Target, the NIL domain-containing protein from Chloroflexota, numbered sequentially from its first residue: MFAKTVKEQILRIRVPGDIPYETLFDQIFSKYLLRANLIAVESVQAGTLTELLYGIEFKRGVTPQDFLQELRKLNDNNKIALVRGYHEVDL
Starting binder, a nanobody numbered the same way: DVQLVESGGGLVNPGGSLRLSCAASGRTVGSYSMGWFRQAPGKEREFVVAINRRGNSGDAVSLEGRFTISRDNAKNTVYLQINSLRPEDTAVYYCASDGAGSSRLLYFDDEYDYWGQGTLVTVSS
All structures and binding effects described here come from computation; none has been measured in an experiment.

The first mutant carries D109->N, a replacement in the binder's CDR3 loop. It ranks worse than the starting design, which remains the current lead. In the lead, D109 forms a salt bridge, a pairing of opposite charges, with the target's K79. The model does not settle on a placement for N109, so no new contact can be described. A likely reason for the drop is charge: asparagine is close to aspartate in size but neutral, so it cannot pair with a lysine in the same way.

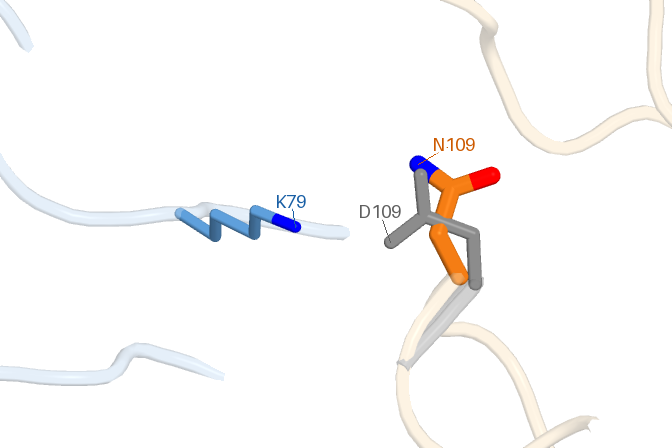
D109->N, with the old side chain in gray, the new one in orange and the target's K79 in blue. The close-ups each come from a single predicted structure, whose polar contacts are dashed; some don't hold up in repeat predictions, and the text doesn't count them.

Next door in CDR3, the second mutant makes the same kind of swap, D110->N. Predicted affinity falls, and the starting design stays in the lead. There, D110 has two partners on the target: a salt bridge with R14 and a hydrogen bond to Q45. N110 has no reliably modelled position, so its contacts are unknown. Asparagine could still hydrogen-bond, which suggests that the negative charge facing R14 is the part that matters.

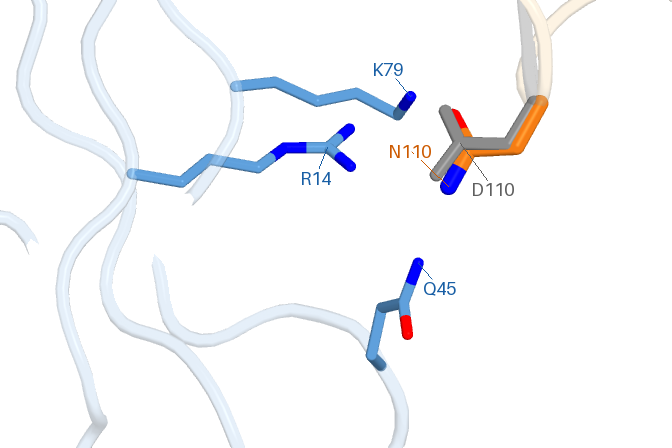
D110->N, laid onto the earlier design's pose, near R14, Q45 and K79 of the target.

The next mutant has Y107->S, again in CDR3, trading a large aromatic side chain for a very small polar one. It is predicted to bind much more tightly and becomes the current lead. Y107 had rested against the target's R12, A81 and V83; S107 gives up that broad contact and hydrogen-bonds to R12 instead. The gain suggests that bulk is not needed here, and that a small polar group beside an arginine serves better than a ring.

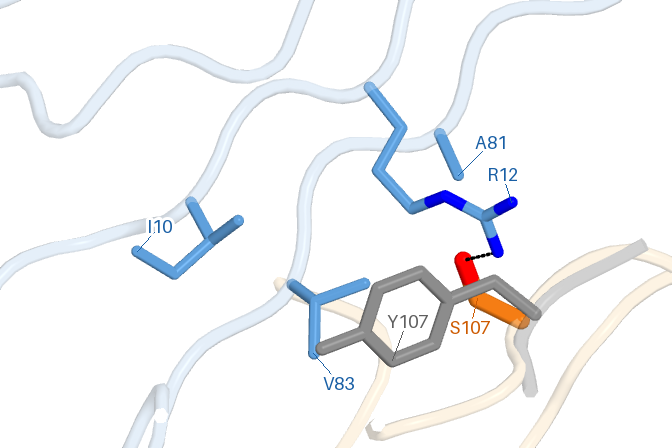
Y107->S, with I10, R12, A81 and V83 of the target.

Two neighboring CDR2 residues change together in S57->N/G58->A. The pair is predicted to be advantageous, and this mutant takes over as the current lead. S57 had shared a backbone-to-backbone hydrogen bond with the target's Y86; N57 instead hydrogen-bonds to K7. Position 58 touches V83, R84 and G85 only lightly, before and after. Nearby, the binder's D59 adds a salt bridge with K7, while V61 loses its contact with Q9. The new polar contacts with K7 may help, but the two replacements were not tested apart.

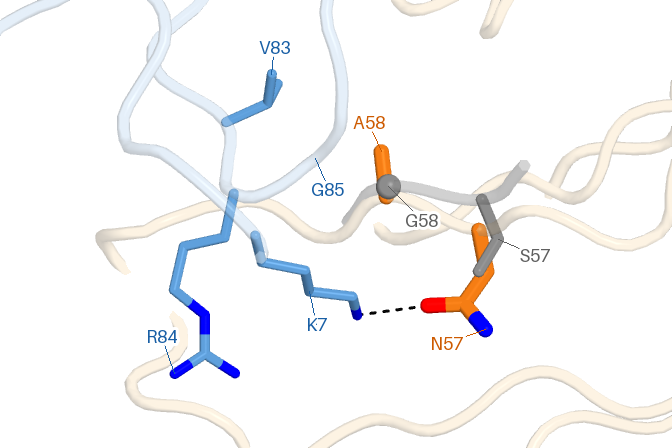
S57->N/G58->A, with K7, V83, R84 and G85 of the target.

In E111->M, a charged CDR3 residue gives way to a flexible, greasy one. The mutant ranks worse and is not carried forward. E111 holds a salt bridge with the target's R12; M111 still lies against R12, but without any charge to offer it. That loss is the simplest explanation, since methionine fills similar space yet cannot pair with an arginine. The salt bridge between the binder's D59 and the target's K7 also disappears in this model.

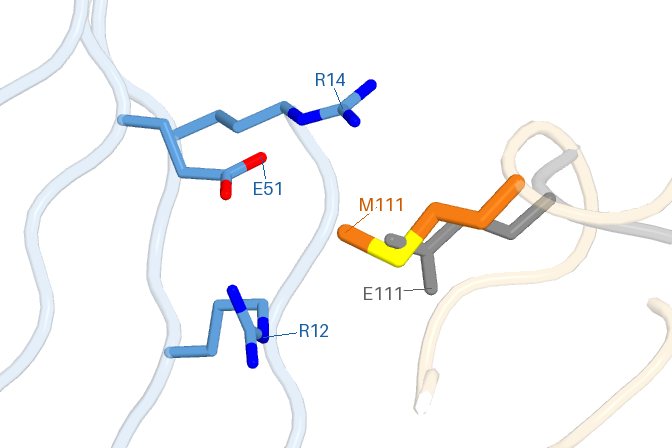
E111->M, with R12, R14 and E51 of the target.

R104->I acts at the start of the contacting stretch of CDR3. It is predicted to be severely damaging, so the lead is unchanged. R104 forms a salt bridge with the target's E88 and rests against it, even though it also sits near R12, which carries the same positive charge. I104 has no lasting contact with the target. Losing the attraction to E88 probably outweighs any relief from the crowding by R12. Elsewhere, V61 regains Q9 while D59 loses K7.

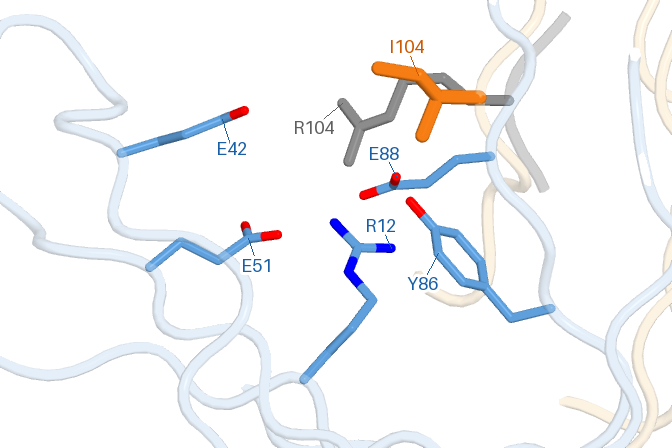
R104->I, with R12, E42, E51, Y86 and E88 of the target.

Another CDR2 pair follows: R54->L/N56->I, which turns two polar residues greasy. This mutant is predicted to bind more weakly, and the lead stands. Both original residues address the target's D90, R54 through a salt bridge and N56 through a hydrogen bond. L54 finds no stable partner, and I56 only skims Y86. Leucine and isoleucine cannot satisfy an acidic residue, which plausibly explains the drop, though the share of each replacement is unknown. N57 and D59 also lose their contacts with K7, while V61 picks up Q9.

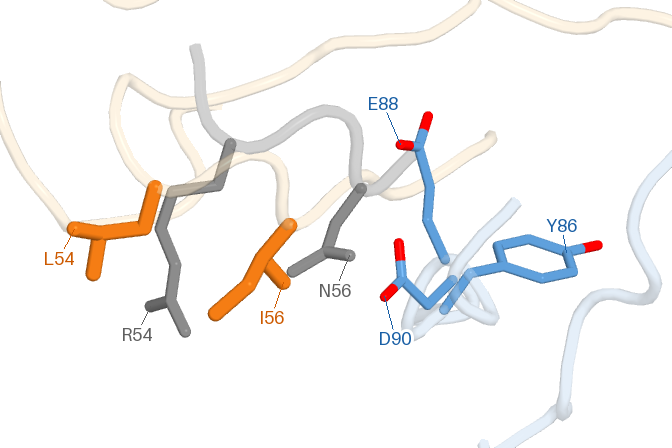
R54->L/N56->I, with Y86, E88 and D90 of the target.

F108->D puts a small acid where CDR3 had a large aromatic ring. Predicted affinity falls sharply, and the replacement is dropped. F108 lies against a wide patch of the target: R12, R14, K79, I80 and A81. The model gives no dependable position for D108. An acid might seem suited to a patch with three basic residues, but it is too small and too polar to replace the ring's contact with I80 and A81, which may be why it fails.

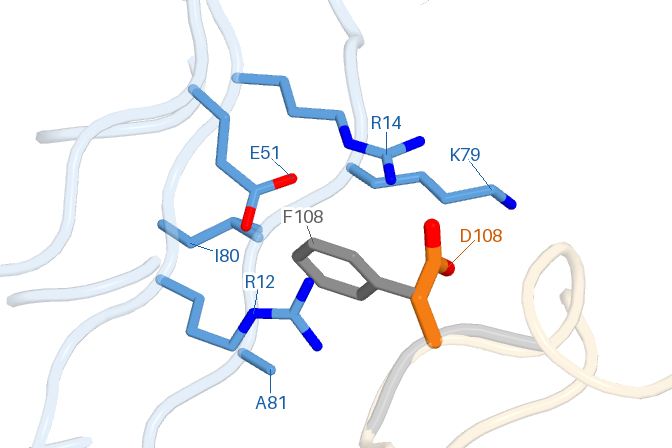
F108->D, laid onto the earlier design's pose, near R12, R14, E51, K79, I80 and A81 of the target.

The next mutant joins a CDR2 and a CDR3 replacement, R54->G/D110->S. It ranks worse, leaving the lead in place. R54 had its salt bridge with the target's D90, and G54 has no side chain with which to replace it. D110 had paired with R14 and rested against K79; S110 makes only slight contact with K79. Two charge pairings vanish at once, a reasonable cause for the decline, but the pair does not show which loss costs more. V61 gains contact with Q9.

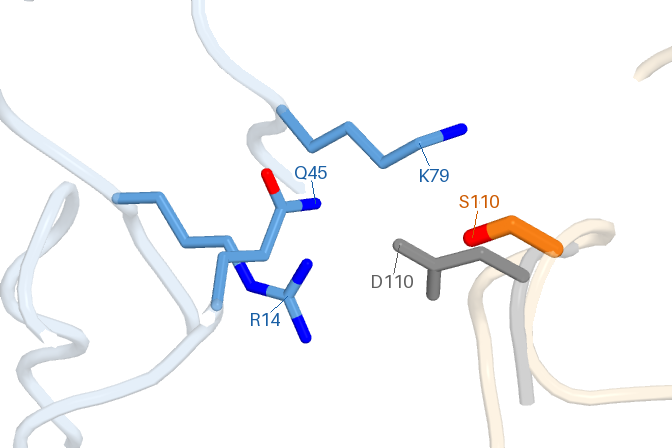
D110->S, from the mutant R54->G/D110->S, with R14, Q45 and K79 of the target.

L106->R/D110->V changes two CDR3 positions. The combination is predicted to diminish binding, so neither replacement is kept. L106 lightly touches the target's R12, and R106 does little more, grazing R12 and Y86. V110 brushes R14 and K79 but has no charge for either. The model also shows gains: N52 and A58 now rest against Y86, and R54 pairs with E88. These do not rescue the mutant, perhaps because the acid facing R14 is gone.

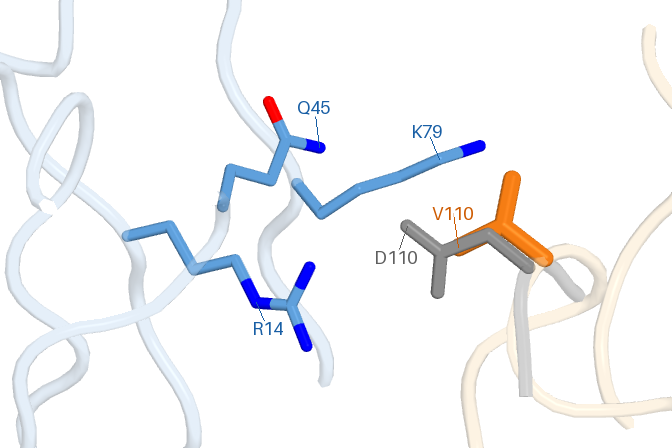
D110->V, from the mutant L106->R/D110->V, with R14, Q45 and K79 of the target.

Position 104 returns with R104->Y, an aromatic in place of the arginine. This mutant too is predicted to bind more weakly than the current lead, which is retained. As before, what disappears is the salt bridge with the target's E88; Y104 makes no steady contact, and V61's new contact with Q9 does not compensate. Tyrosine is large and can hydrogen-bond, but it has no positive charge, so the result fits the idea that charge is what counts here.

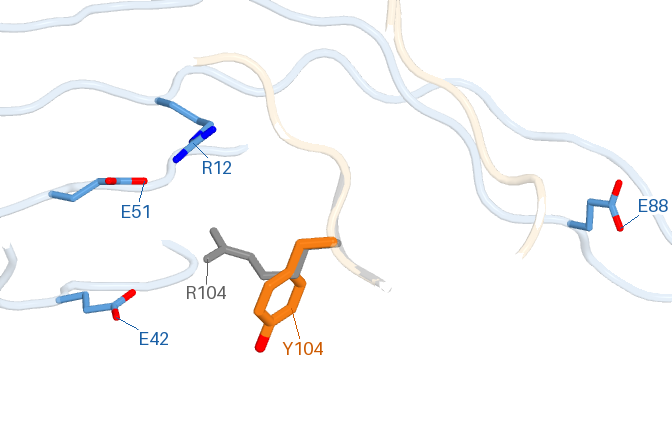
R104->Y, with R12, E42, E51 and E88 of the target.

F108->I keeps the side chain greasy but removes the ring. The mutant ranks worse, and phenylalanine stays. I108 still lies against the target's R12, R14 and K79, but no longer reaches I80 or A81. Its smaller size is the likely problem. Other contacts shift as well: N57 and D59 let go of K7, D110 no longer rests against K79, and V61 gains Q9.

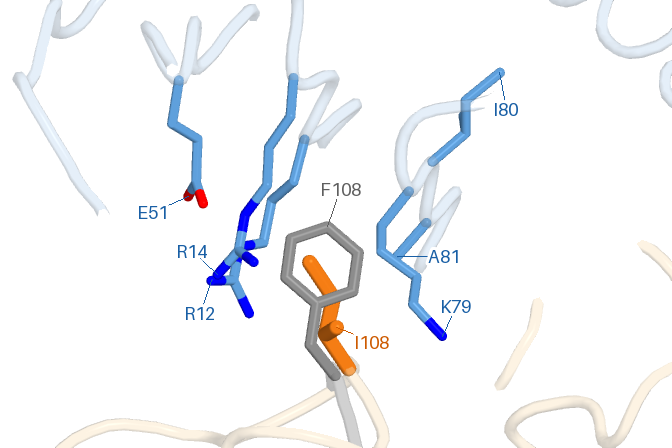
F108->I, with R12, R14, E51, K79, I80 and A81 of the target.

F108->Y/E111->D makes two conservative changes in CDR3, one adding a hydroxyl group and the other shortening an acid. Binding is nevertheless predicted to be far weaker, and the lead holds. Y108 keeps all of phenylalanine's contacts and adds a side-chain hydrogen bond to the backbone of the target's R12. D111 keeps the salt bridge with R12. Even N52, R54 and A58 gain contacts, with Y86, E88 and Y86 respectively. The contacts do not explain this result, and the pair hides which replacement is responsible.

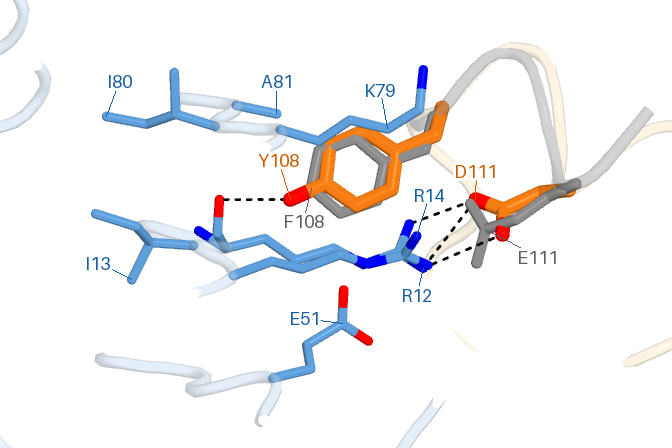
F108->Y/E111->D, with R12, I13, R14, E51, K79, I80 and A81 of the target.

Threonine enters at two distant places in D59->T/F108->T, one in CDR2 and one in CDR3. The pair is predicted to be highly damaging and is discarded. D59 has salt bridges with the target's K7 and R84, plus a backbone-to-backbone hydrogen bond with R84; F108 covers its usual patch. Neither threonine has a trustworthy modelled position. Threonine is neutral, and much smaller than phenylalanine, so both sites plausibly lose something, in unknown proportion.

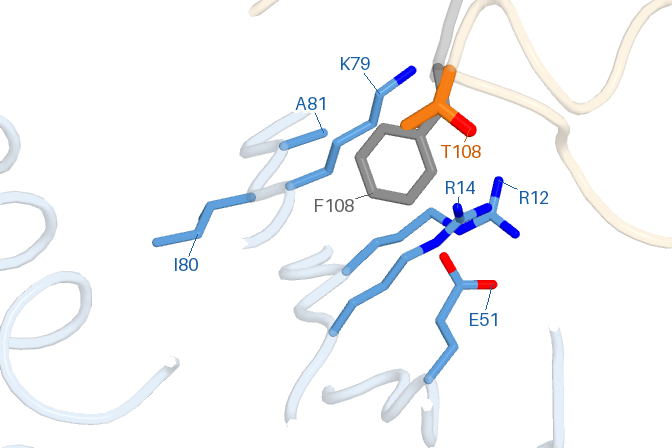
F108->T, from the mutant D59->T/F108->T, with R12, R14, E51, K79, I80 and A81 of the target.

D59->E/L106->Y lengthens an acid in CDR2 and places an aromatic in CDR3. Predicted affinity falls, and the lead is kept. E59 holds on to the target's R84 through both the salt bridge and the backbone hydrogen bond, but loses K7, as does N57. Y106 touches R12 as lightly as L106 did, while the neighboring L105 now rests against R12. Glutamate's extra length may suit this spot less well, but the second replacement leaves that open.

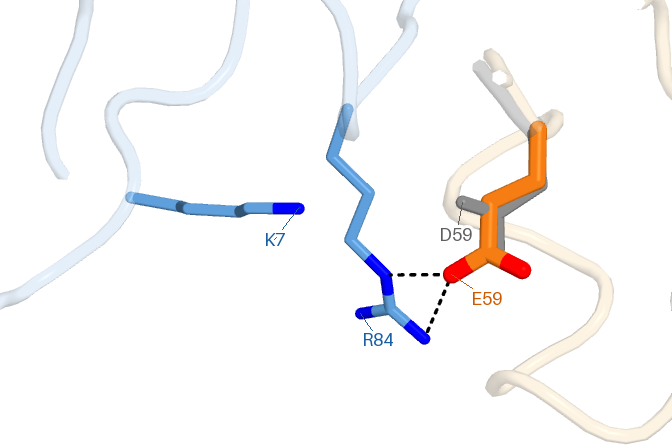
D59->E, from the mutant D59->E/L106->Y, with K7 and R84 of the target.

In F108->R, the ring gives way to a long, positively charged side chain. The mutant ranks far worse than the current lead and goes no further. The model offers no firm placement for R108, so its contacts cannot be compared with those of F108. Charge suggests a reason: the target's patch here already contains R12, R14 and K79, and another positive group would be expected to be repelled.

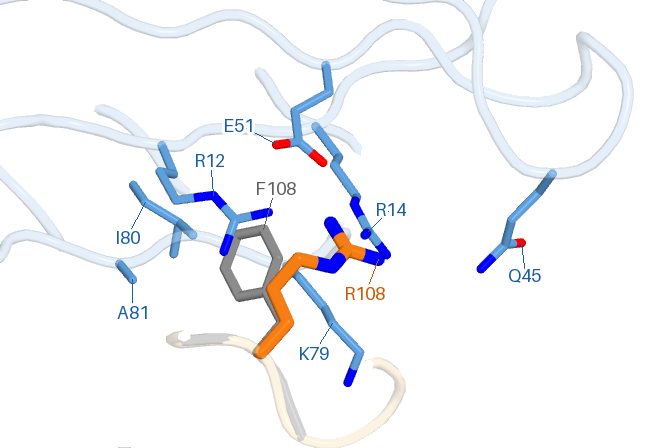
F108->R, laid onto the earlier design's pose, near R12, R14, Q45, E51, K79, I80 and A81 of the target.

G30->S/S102->A alters one residue in CDR1 and one in CDR3. The pair is predicted to boost binding, and the mutant becomes the current lead. Neither position has a steady contact with the target, before or after, so any benefit must be indirect. Around them, N56 now rests against H87, V61 against Q9, and the backbone of L105 hydrogen-bonds to Y86. N57 and D59 both lose K7, so those contacts are not essential to a better rank. The contacts do not show how the two replacements produce the gain.

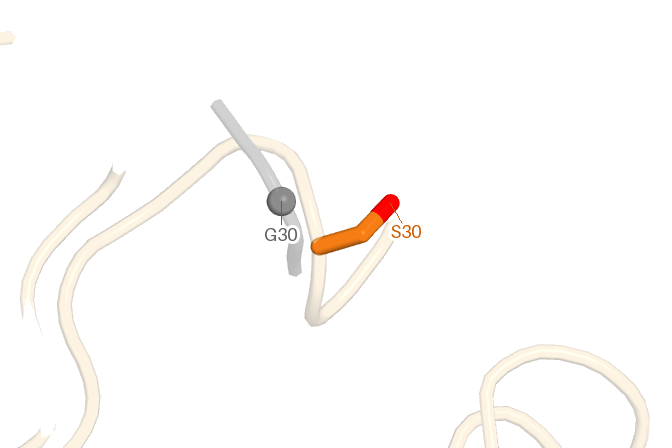
G30->S, from the mutant G30->S/S102->A, with no target residue close enough to be drawn.

A58->E/S107->D adds an acid to CDR2 and another to CDR3. It is predicted to bind far more weakly, so the lead does not change. E58 still lies against the target's Y86, as A58 did. D107 replaces serine's hydrogen bonds to R12 and Y86 with a salt bridge to R12 and contact with A81 and V83. On paper that looks favorable. N52 loses its hydrogen bond to D90, and L105 its backbone bond to Y86, but these losses alone hardly account for so large a fall.

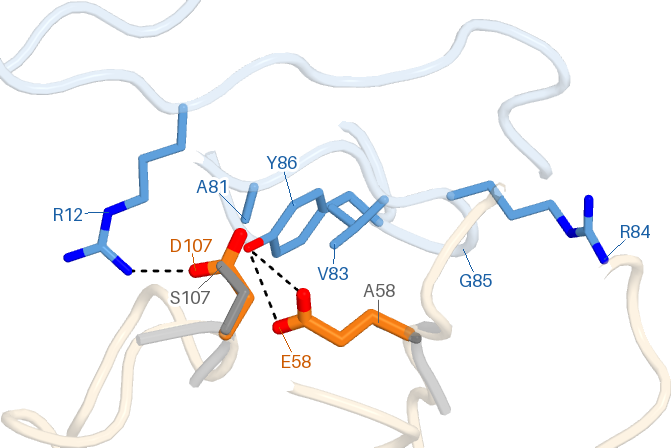
A58->E/S107->D, with R12, A81, V83, R84, G85 and Y86 of the target.

L105->I/F108->L exchanges one greasy residue for another at two CDR3 positions. The mutant ranks worse, and the lead survives. I105 touches the target's Y86 and D90 but gives up R12 and the backbone hydrogen bond to Y86. L108 keeps R12 and A81 while losing R14, K79 and I80. Leucine, smaller than phenylalanine and without a ring, probably covers the patch less completely, although the change at 105 may contribute too.

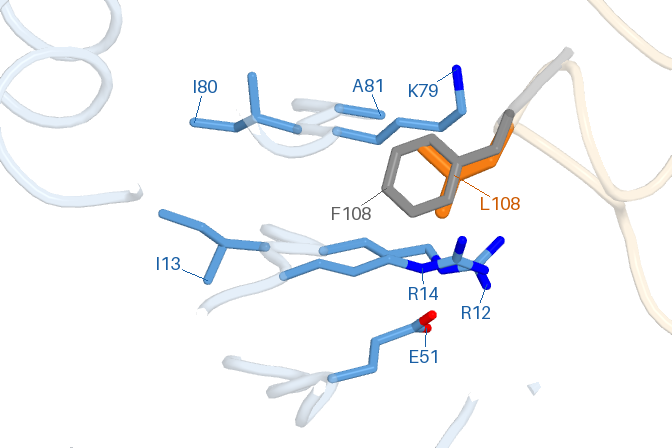
F108->L, from the mutant L105->I/F108->L, with R12, I13, R14, E51, K79, I80 and A81 of the target.

The overall best is therefore the mutant that introduced G30->S/S102->A, which also carries Y107->S and S57->N/G58->A. It is predicted to bind much more tightly than the starting design. Its sequence: DVQLVESGGGLVNPGGSLRLSCAASGRTVSSYSMGWFRQAPGKEREFVVAINRRGNNADAVSLEGRFTISRDNAKNTVYLQINSLRPEDTAVYYCASDGAGASRLLSFDDEYDYWGQGTLVTVSS

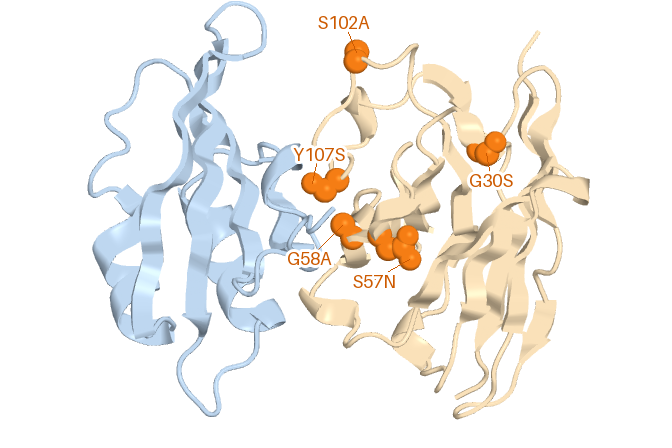
The whole final complex, with the target in pale blue, the binder in pale orange and the side chains that differ from the start as orange spheres.

What the predictions favor is a CDR3 that brings acids and one aromatic ring to a basic patch on the target. Aspartates at 109 and 110 and glutamate at 111 face K79, R14 and R12 respectively. Neutral replacements rank worse at each position, although some at 110 were tested only in pairs. Between them and S107, position 108 wants phenylalanine: all six alternatives rank worse, whether smaller, charged or merely hydroxylated, though three came with a second change. Position 107 favors a small, neutral, polar residue. Serine clearly beats tyrosine, while aspartate failed only in company with A58->E.

The target's acidic residues ask for the opposite charge. Arginine at 104 outranks isoleucine and tyrosine, although its contact with E88 is not among those of the final interface. In CDR2, R54 and N56 are best left polar, with R54 serving D90; the evidence comes from paired changes. An acid at 59 suits R84, and aspartate looks preferable to glutamate or threonine, again only from pairs. V61, never varied, adds broad contact and backbone hydrogen bonding with L82.

The things to avoid are neutralizing a charge that has a partner, adding positive charge at 108, and shrinking its ring. Two cautions remain. Contacts with K7 came and went without tracking rank, and some mutants with apparently sound contacts still ranked far worse, so a good list of contacts is not sufficient evidence of a good binder.